The target is an SCP2 domain-containing protein from bacteria.

Target sequence: MSLKELFAGLQEKINSDPSKIAGIAATYQFCLSGEGGGDYNVVFADGTGQVNEGLADNANITIRMEAVDFLDLTTGKLDAMGAFMTGKLKVEGDMSLAMRLQGLLG

Starting antibody Fv, with VH and VL each numbered sequentially: VH: QITLKESGPTLVKPTQTLTLTCTFSGFSLSTKGSGVSWIRQPPGKALEWLASIFYNDINVNNPSLKSRLTVTKDTSKNQVVLTMTNMDPVDTATYYCARGLFSGFVPLGFDVWGQGTLVTVSS VL: DIQMTQSPSSLSTSVGDRVTITCRASQGISEFLAWYQQKPGKAPKLLIYAADSLQSGVASRFSGSGSGTDFTFTISSLQPEDVATYFCQQSYEQPFTFGQGTKLEIK

Modelled complex:
């Protein structure tokens, strides 16, 4: 599964269940390196969420990983706490948004 | 009520191996997000993180000491064991075990500490 | 290693005063910072995690703020029981490191 497919699926998930994003007003930035990598952002506003390719102007939280590790994280092959502790996952920004992230990706 | 308690020798000779046991109650290392860490404080000095071991068997050690440190756990006994080889007088410190929780990948701090045990390394 | 530098190293002030302690990280650590209180002969007590989140059971006069490299810990109105040494600690990357501490006393 590619990053493009993963983020397309995330967009569908956001569209199909807007209750999971109710009350979120924030921009999540994903900077995914290595083979198959790329930058993606997700903008939540007004009860909707939009997945975009590239860098956002002002992200509230930025997630940095190798693309292969990110794919393993979202499929459950890589434990989130373990990824953080081993340095595979870097997070910058609002920690309250970091806490909500696993529910959005899972 | 959550408690942790350090046990082991309080006096060790240089070159000997220190073994400390952290016995805890009120939580389990099988619970997602849980971890136990060893942290020491030399008299009058800053705290120094030594090692952590987590619910998912991940163990991380302070790189400056990692060749000397072994941390194991026995989840059924609610115990974590620190072994530190080749002790030296500079290792004299109060040794603490502490619980650290994560919400996903977000650390929530070391929220419960043992009372600590002073280990003196002297001839 | 990420060095955590606290300022001031010691502070003497009056009951009821506002207390401010700062912590500077040698590189960006986002909001991965905690504050602890330690009284003589006792283990540290967690007050603040994730830079600004108050630990359960901790008095509301304690607060934290900051992100990146510069962090502030505040006691809004100093109480006699707040005499202690205060430490910051980063959890951004290993080895997790502590500040050298700020000793708080009452005049």
């Amino acid at each position: 599964m590619s990053l493009k497919e993963l983020f397309a699926g995330l967009q569908e998930k956001i569209n199909s269940d807007p209750s999971k994003i109710a009350g979120i007003a924030a921009t999540y930035q994903f900077c995914l390196s290595g083979e198959g990598g790329g930058d993606y952002n997700v903008v939540f506003a007004d009860g909707t969420g939009q997945v975009n390719e590239g860098l956002a102007d002002n992200a509230n939280i930025t997630i940095r990983m190798e693309a292969v590790d990110f794919l393993d994280l979202t499929t459950g092959k890589l434990d989130a706490m373990g990824a953080f502790m081993t340095g595979k996952l870097k997070v910058e920004g609002d920690m309250s948004l970091a806490m909500r992230l696993q529910g959005l990706l899972g | 009520q959550i408690t942790l308690k350090e046990s082991g020798p309080t006096l060790v000779k240089p070159t000997q191996t220190l073994t400390l046991t952290c016995t805890f109650s009120g939580f389990s290392l099988s619970t997602k997000g849980s971890g136990v860490s060893w942290i020491r404080q030399p008299p009058g000095k800053a705290l120094e993180w030594l090692a952590s071991i987590f619910y998912n068997d991940i163990n991380v050690n302070n790189p400056s000491l990692k060749s000397r440190l072994t941390v194991t756990k026995d989840t059924s006994k609610n115990q974590v064991v620190l072994t530190m080889t080749n002790m030296d007088p500079v290792d004299t410190a109060t040794y603490y075990c502490a619980r650290g929780l994560f919400s996903g990948f977000v650390p929530l701090g070391f929220d419960v500490w043992g009372q600590g045990t002073l280990v003196t390394v002297s001839s | 290693d990420i060095q955590m530098t606290q300022s001031p190293s010691s502070l003497s002030t009056s009951v009821g005063d506002r207390v401010t302690i700062t912590c500077r990280a040698s590189q960006g650590i986002s909001e991965f910072l905690a504050w602890y209180q330690q009284k003589p002969g006792k283990a540290p007590k967690l007050l603040i995690y994730a830079a600004d989140s108050l630990q359960s059971g901790v008095a509301s006069r304690f607060s934290g703020s900051g992100s990146g490299t510069d962090f502030t810990f505040t006691i809004s109105s100093l109480q006699p029981e707040d005499v202690a040494t205060y430490f910051c600690q980063q959890s951004y990357e290993q080895p997790f490191t502590f500040g050298q501490g700020t000793k708080l006393e009452i005049k």

All structures and binding changes here are computed predictions, not lab measurements.

## Mutant 1: VL Glu93Asp

With VL Glu93Asp, binding is expected to stay level with the parent sequence, the best design so far. Glu93 forms a salt bridge with target Lys90, which the shorter aspartate loses, and VH Pro107 slips off target Phe84. Neither contact seems essential here. Only improvements are carried forward, so the parent stays.

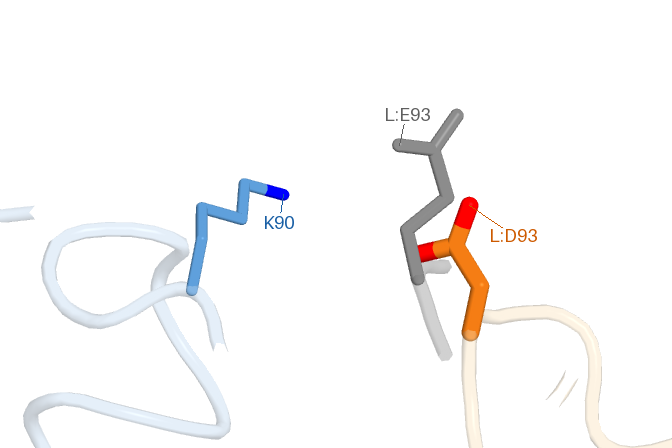
VL Glu93Asp beside target Lys90, with the old side chain in gray, the new one in orange and target residues in blue. Throughout, dashed lines are the polar contacts of just the one model drawn; the text counts only contacts that most of the models share.

## Mutant 2: VL Glu31Ala

As I read the prediction, VL Glu31Ala is a non-event for binding. Alanine still touches target Met95 but gives up a hydrogen bond to its backbone and contact with target Gly93. VH Pro107 again leaves target Phe84. Removing a negative charge near target Asp94 may offset these losses.

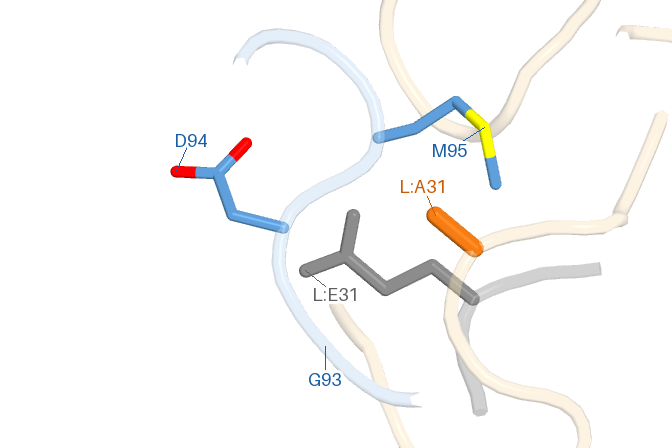
VL Glu31Ala with target Gly93, Asp94 and Met95.

## Mutant 3: VH Phe105Leu

The VH Phe105Leu mutant is predicted to bind less avidly than the parent sequence. From CDR-H3, the phenylalanine reaches into a hydrophobic pocket of target Ala80, Phe84, Leu89, Val91, Ala98 and Leu101. Leucine reaches only Ala80 and Leu89, suggesting that the pocket needs size and shape as well as greasiness.

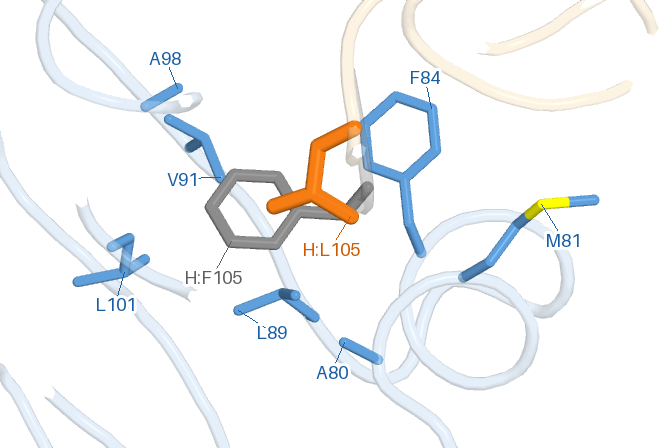
VH Phe105Leu among target Ala80, Phe84, Leu89, Val91, Ala98 and Leu101.

## Mutant 4: VH Gly104Lys with VL Ser30Tyr, Phe32Leu and Tyr49Ile

Following these four mutations, predicted binding is far worse, and the antibody cannot be placed reliably on the target. In the parent, VL Ser30 and Phe32 together engage target Phe84, Val91, Glu92, Gly93 and Met95, while VH Gly104 and the framework residue VL Tyr49 only graze the surface. No single mutation can be blamed.

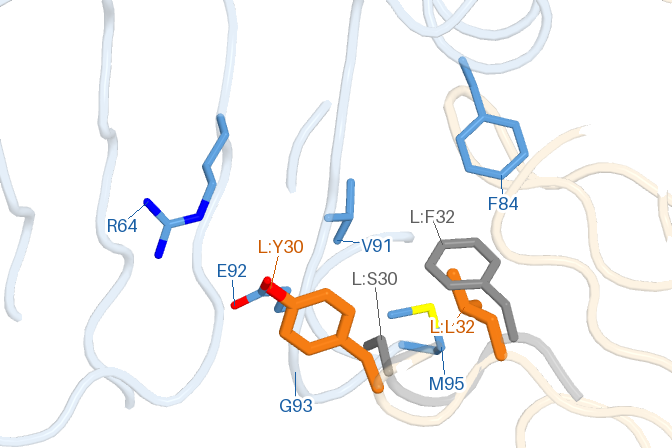
VL Ser30Tyr and Phe32Leu, laid onto the parent's pose, near target Phe84, Val91, Glu92, Gly93 and Met95.

## Mutant 5: VL Glu31Leu

With VL Glu31Leu, affinity is expected to decrease. Leucine lies against target Asp94 and Met95 without the old backbone hydrogen bond, and neighbouring VL Phe32 loses target Val91. Since alanine is tolerated here, the likelier problem is a bulky hydrophobic group that sits beside a charge and disturbs its neighbour.

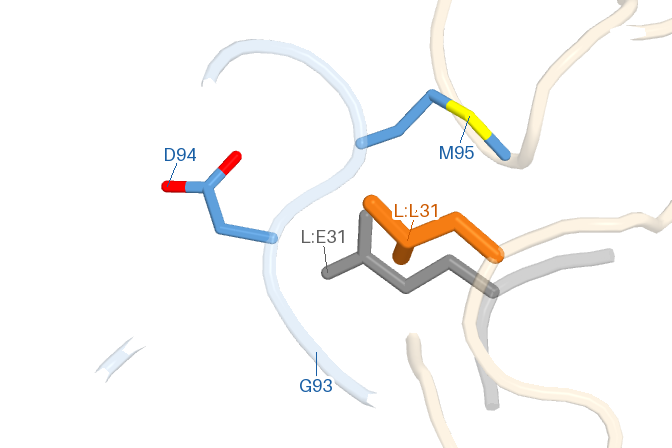
VL Glu31Leu with target Gly93, Asp94 and Met95.

## Mutant 6: VH Ser103Asp and Phe105Leu with VL Tyr92Leu and Gln94Arg

Once these mutations are combined, binding is expected to fall below that of the parent sequence. VH Asp103 picks up target Met99, but VH Leu105 reaches only Ala80 and Phe84 in the target's pocket. VL Arg94 loses glutamine's hydrogen bond to the target Met85 backbone, and VL position 92 stays peripheral. Phe105Leu hurts on its own, so it probably contributes.

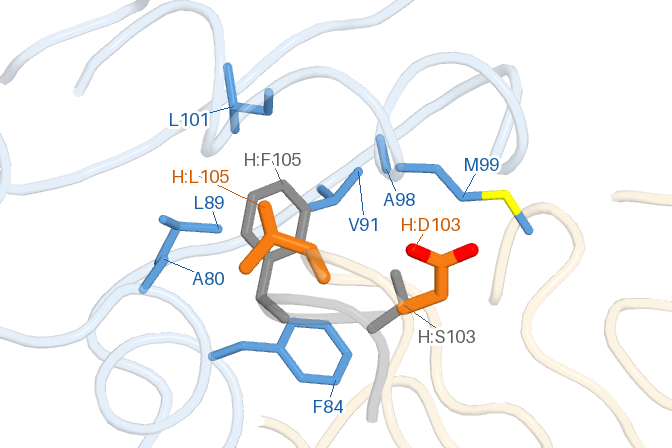
VH Phe105Leu and Ser103Asp near target Ala80, Phe84, Leu89 and Met99.

## Mutant 7: VL Phe96Ser

I read VL Phe96Ser as neutral for predicted binding. Serine gives up the ring's contact with target Met85, and VL Gln94 loses its hydrogen bond to the same residue. Perhaps VH Phe54 and Phe102, which also cover that methionine, make these CDR-L3 contacts dispensable.

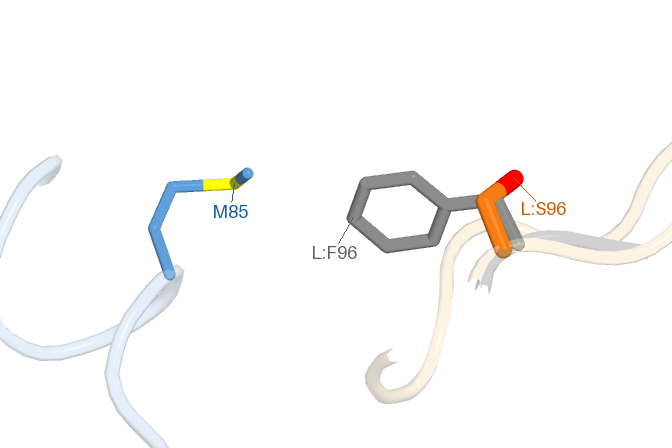
VL Phe96Ser beside target Met85.

## Mutant 8: VH Tyr55Asp, Phe102Arg, Phe105Leu and Leu108Ile

This mutant is predicted to bind far less avidly than the parent sequence, and no trustworthy binding arrangement emerges. In the parent, VH Tyr55 hydrogen bonds to target Asp79, VH Phe102 covers target Met81, Phe84 and Met85, and VH Leu108 is marginal. Placing an acid near an acid and a charge on a greasy patch, while shrinking VH Phe105, could each do harm, but the effects cannot be separated.

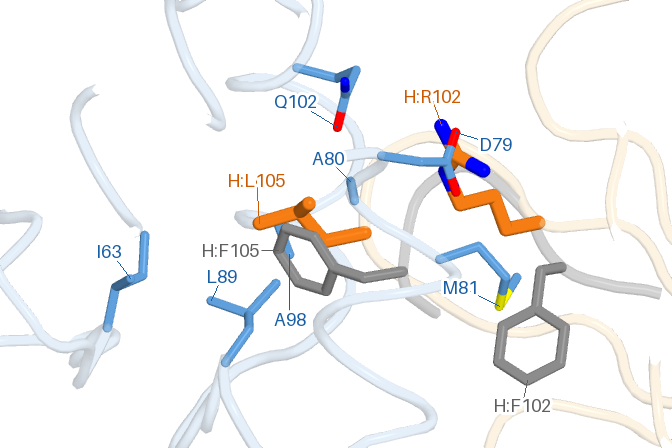
VH Phe105Leu and Phe102Arg near target Asp79, Ala80, Met81, Leu89 and Ala98.

## Mutant 9: VH Phe102Leu with VL Gln94Arg

Following this pair of mutations, the target is expected to be bound far worse. Both loosen the hold on target Met85: VH Leu102 keeps only target Met81 and Phe84, and VL Arg94 loses the backbone hydrogen bond. VH Phe105 also parts from target Phe84. Weakening this patch from both chains at once may explain the large drop.

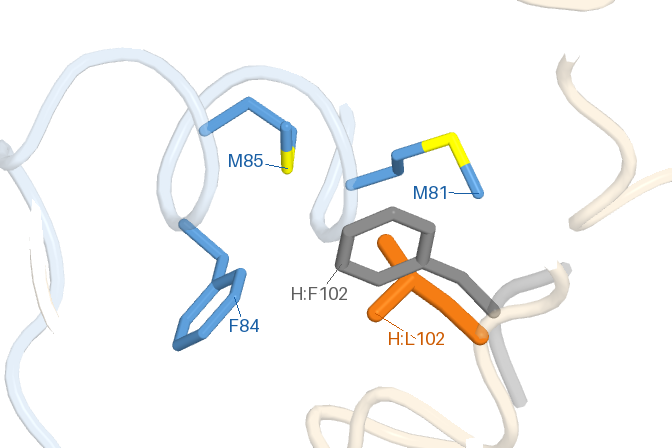
VH Phe102Leu with target Met81, Phe84 and Met85.

## Mutant 10: VL Phe32Arg

In the case of VL Phe32Arg, computed affinity decreases. The CDR-L1 ring rests against target Phe84, Val91 and Met95, whereas arginine keeps only Met95, and VH Phe105 loses target Phe84. New contacts from VL Tyr92 to target Glu92 and from VL Phe96 to target Phe84 do not compensate. A long, charged side chain seems ill suited to this nonpolar spot.

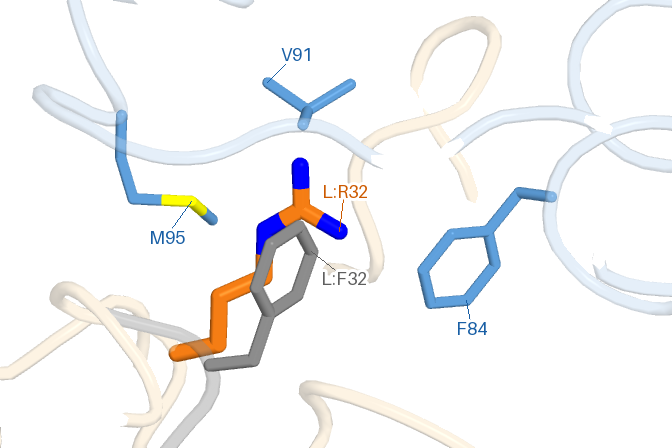
VL Phe32Arg with target Phe84, Val91 and Met95.

## Mutant 11: VH Phe105Met with VL Ala50Met

Once both methionines are in, binding is expected to decrease relative to the parent sequence. VH Met105 keeps target Phe84, Leu89 and Val91 and adds Met95, but misses Ala80, Ala98 and Leu101. VL position 50 touches target Met95 either way. A flexible chain probably fills the pocket less well than a ring, though neither mutation is tested alone.

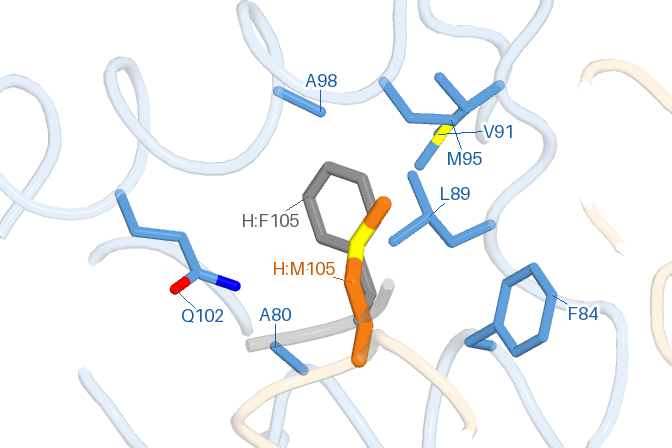
VH Phe105Met among target Ala80, Phe84, Leu89, Val91, Met95 and Ala98.

## Mutant 12: VH Gly104Ile

The way I see it, VH Gly104Ile is a large loss for predicted binding. The glycine only brushes target Met81 and Gln102, yet replacing it leaves no dependable model of the complex. I suspect the loop needs glycine's small size or backbone freedom to seat neighbouring VH Phe105. That would also fit mutant 4, which has lysine here.

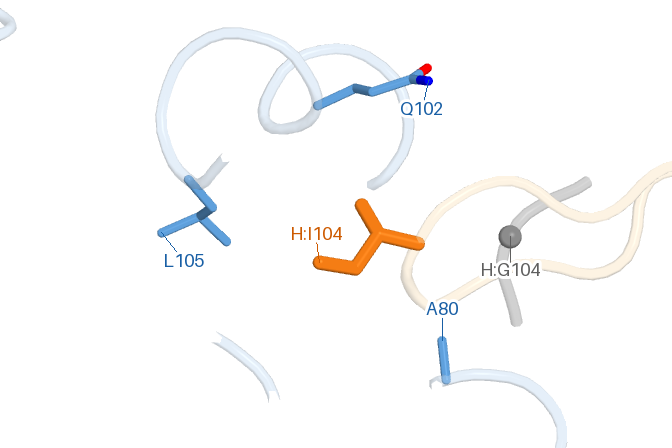
VH Gly104Ile near target Ala80, Gln102 and Leu105.

## Mutant 13: VH Ser103Arg

The VH Ser103Arg mutant is expected to bind much as the parent sequence does. Serine has no lasting target contact, and arginine only skims target Met99 and Gln102. VH Pro107 loses target Phe84, again at no evident cost. There appears to be room at VH position 103 for a larger side chain.

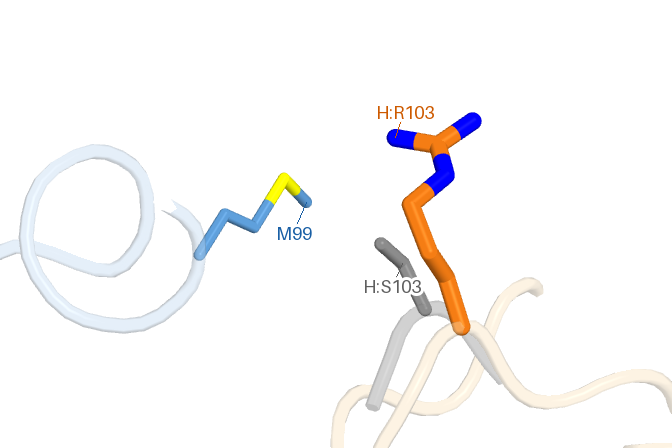
VH Ser103Arg beside target Met99.

## Mutant 14: VH Ile58Glu and Pro107Leu

Following VH Ile58Glu and Pro107Leu, predicted binding improves, and this mutant becomes the parent sequence. Leu107 keeps proline's contact with target Phe84 and adds Met85. CDR-H3 contacts shift around it: VH Val106 trades target Met99 for Phe84 and Val91, VH Phe105 gains target Met81, and VH Phe102 and Phe105 release target Phe84.

Glu58 loses isoleucine's contact with target Gly82 and sits near the like charge of target Asp79. That looks unhelpful beside the added hydrophobic contact, but the gain belongs to the pair.

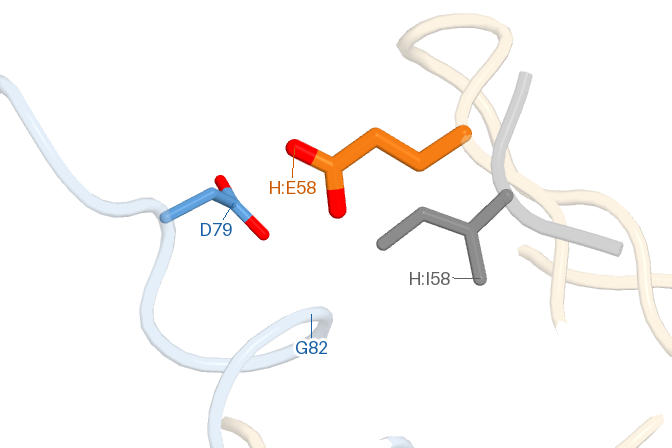
VH Ile58Glu with target Asp79 and Gly82.

## Mutant 15: VL Ser30Lys

With VL Ser30Lys, affinity is expected to fall sharply from the new parent's level. Lysine gains a salt bridge to target Glu92 but loses serine's hydrogen bond to the target Gly93 backbone. Also gone are VL Tyr92's hydrogen bond to target Glu92 and the contacts of VH Phe102 with target Met85 and VL Gln94 with target Thr86. The charge pair apparently comes at the expense of the wider fit.

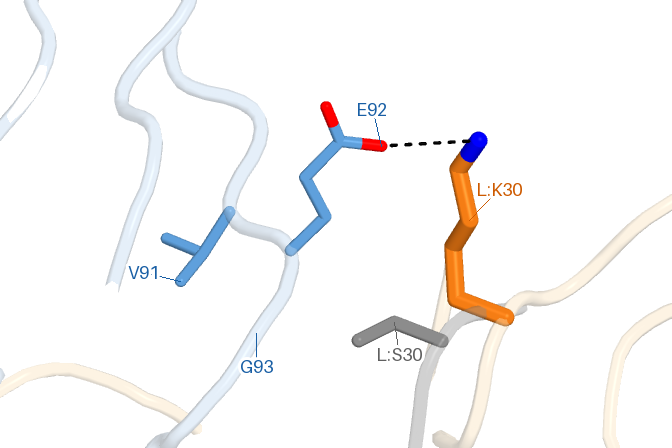
VL Ser30Lys with target Val91, Glu92 and Gly93.

## Mutant 16: VH Leu108Met

Once VH Leu108Met is made, binding is expected to stay level, so the parent keeps leucine. Either side chain lies against target Met95, as suits a conservative swap. VL Glu31 gains contact with that methionine but also approaches the like charge of target Asp94, effects that may cancel.

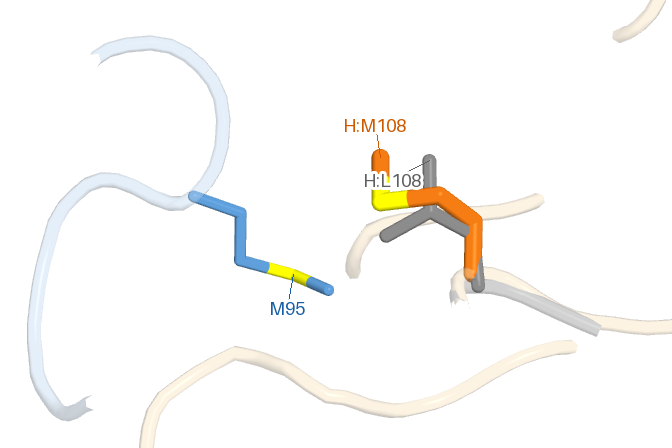
VH Leu108Met beside target Met95.

## Mutant 17: VH Phe54Leu

To my eye, VH Phe54Leu is a gain for predicted binding, and it joins the parent sequence. Leucine touches target Met81 and Met85 just as phenylalanine does. The difference lies nearby, where VH Glu58 now meets target Gly82 and VH Val60 meets target Thr86. The smaller side chain may let CDR-H2 settle closer to the helix.

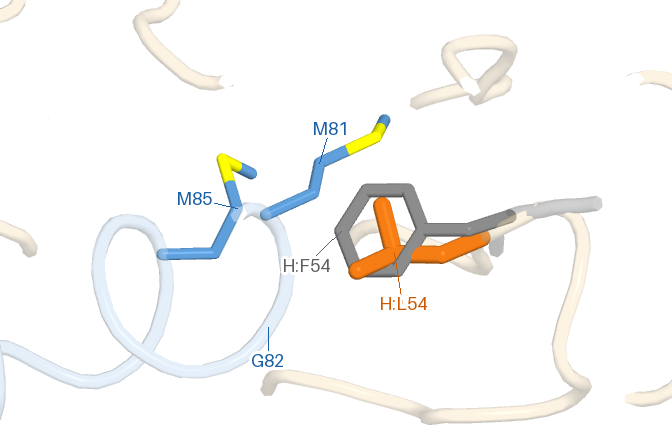
VH Phe54Leu with target Met81, Gly82 and Met85.

## Mutant 18: VH Ser103Leu with VL Phe32Asn, Glu93Asp and Gln94Ser

This mutant is predicted to bind more avidly than the parent sequence, and all four mutations are kept. VH Leu103 nestles against target Met95, Ser96 and Met99, where serine hardly reaches. VL Asn32 gives up target Phe84 but keeps Met95 and hydrogen bonds to the Val91 backbone, a bond arginine does not make in mutant 10.

VL Asp93 keeps the salt bridge to target Lys90 this time, and VL Ser94 retains target Thr86 while adding a hydrogen bond to the Met85 backbone. Elsewhere, VL Phe96 gains target Phe84 and VH Glu58 loses target Gly82. Extra hydrophobic contact and backbone bonding plausibly both help, but no single mutation can take the credit.

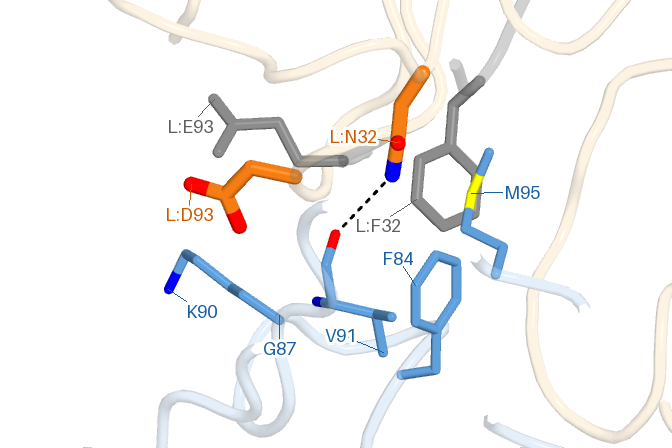
VL Phe32Asn and Glu93Asp with target Phe84, Lys90, Val91 and Met95.

## What this target wants

Mutant 18 is the best design overall, with a confidently modelled interface and far better predicted binding than the start. It carries VH Phe54Leu, Ile58Glu, Ser103Leu and Pro107Leu, plus VL Phe32Asn, Glu93Asp and Gln94Ser.

Final sequence: VH: QITLKESGPTLVKPTQTLTLTCTFSGFSLSTKGSGVSWIRQPPGKALEWLASILYNDENVNNPSLKSRLTVTKDTSKNQVVLTMTNMDPVDTATYYCARGLFLGFVLLGFDVWGQGTLVTVSS VL: DIQMTQSPSSLSTSVGDRVTITCRASQGISENLAWYQQKPGKAPKLLIYAADSLQSGVASRFSGSGSGTDFTFTISSLQPEDVATYFCQQSYDSPFTFGQGTKLEIK

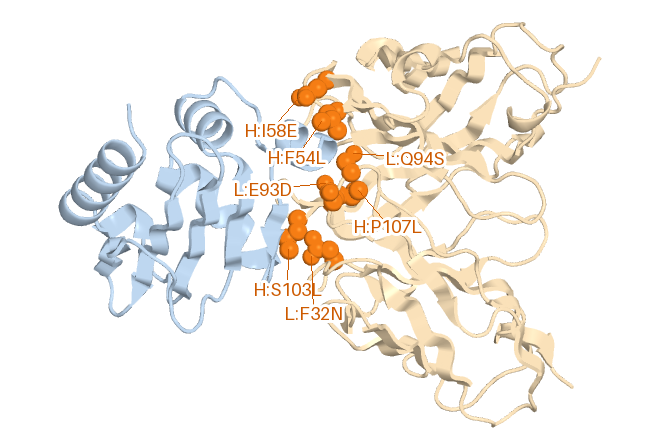
The final complex, with the target in pale blue, the binder in pale orange and side chains that differ from the start as orange spheres.

The predictions favor a hydrophobic CDR-H3. VH Phe105 fills the pocket, glycine sits beside it at 104, and VH Phe102 covers target Met81 and Met85. Aliphatic side chains at VH 103, 106, 107 and 108 extend the contact across target Phe84, Met85, Met95 and Met99. In CDR-H2, leucine is preferred to phenylalanine at VH 54, next to VH Tyr55 and its hydrogen bond to target Asp79.

On VL, the favored design uses short polar side chains. Ser30, Asn32 and Ser94 hydrogen bond to the target backbone, while VL Asp93 pairs with target Lys90. Apart from Ser30, these are favored only as part of a combination.

The predictions argue against leucine or methionine at VH 105, bulk at VH 104, lysine at VL 30, leucine at VL 31, arginine at VL 32, and pairing VH Phe102Leu with VL Gln94Arg. Above all, they favor keeping the hydrophobic center filled and the polar contacts around it undisturbed.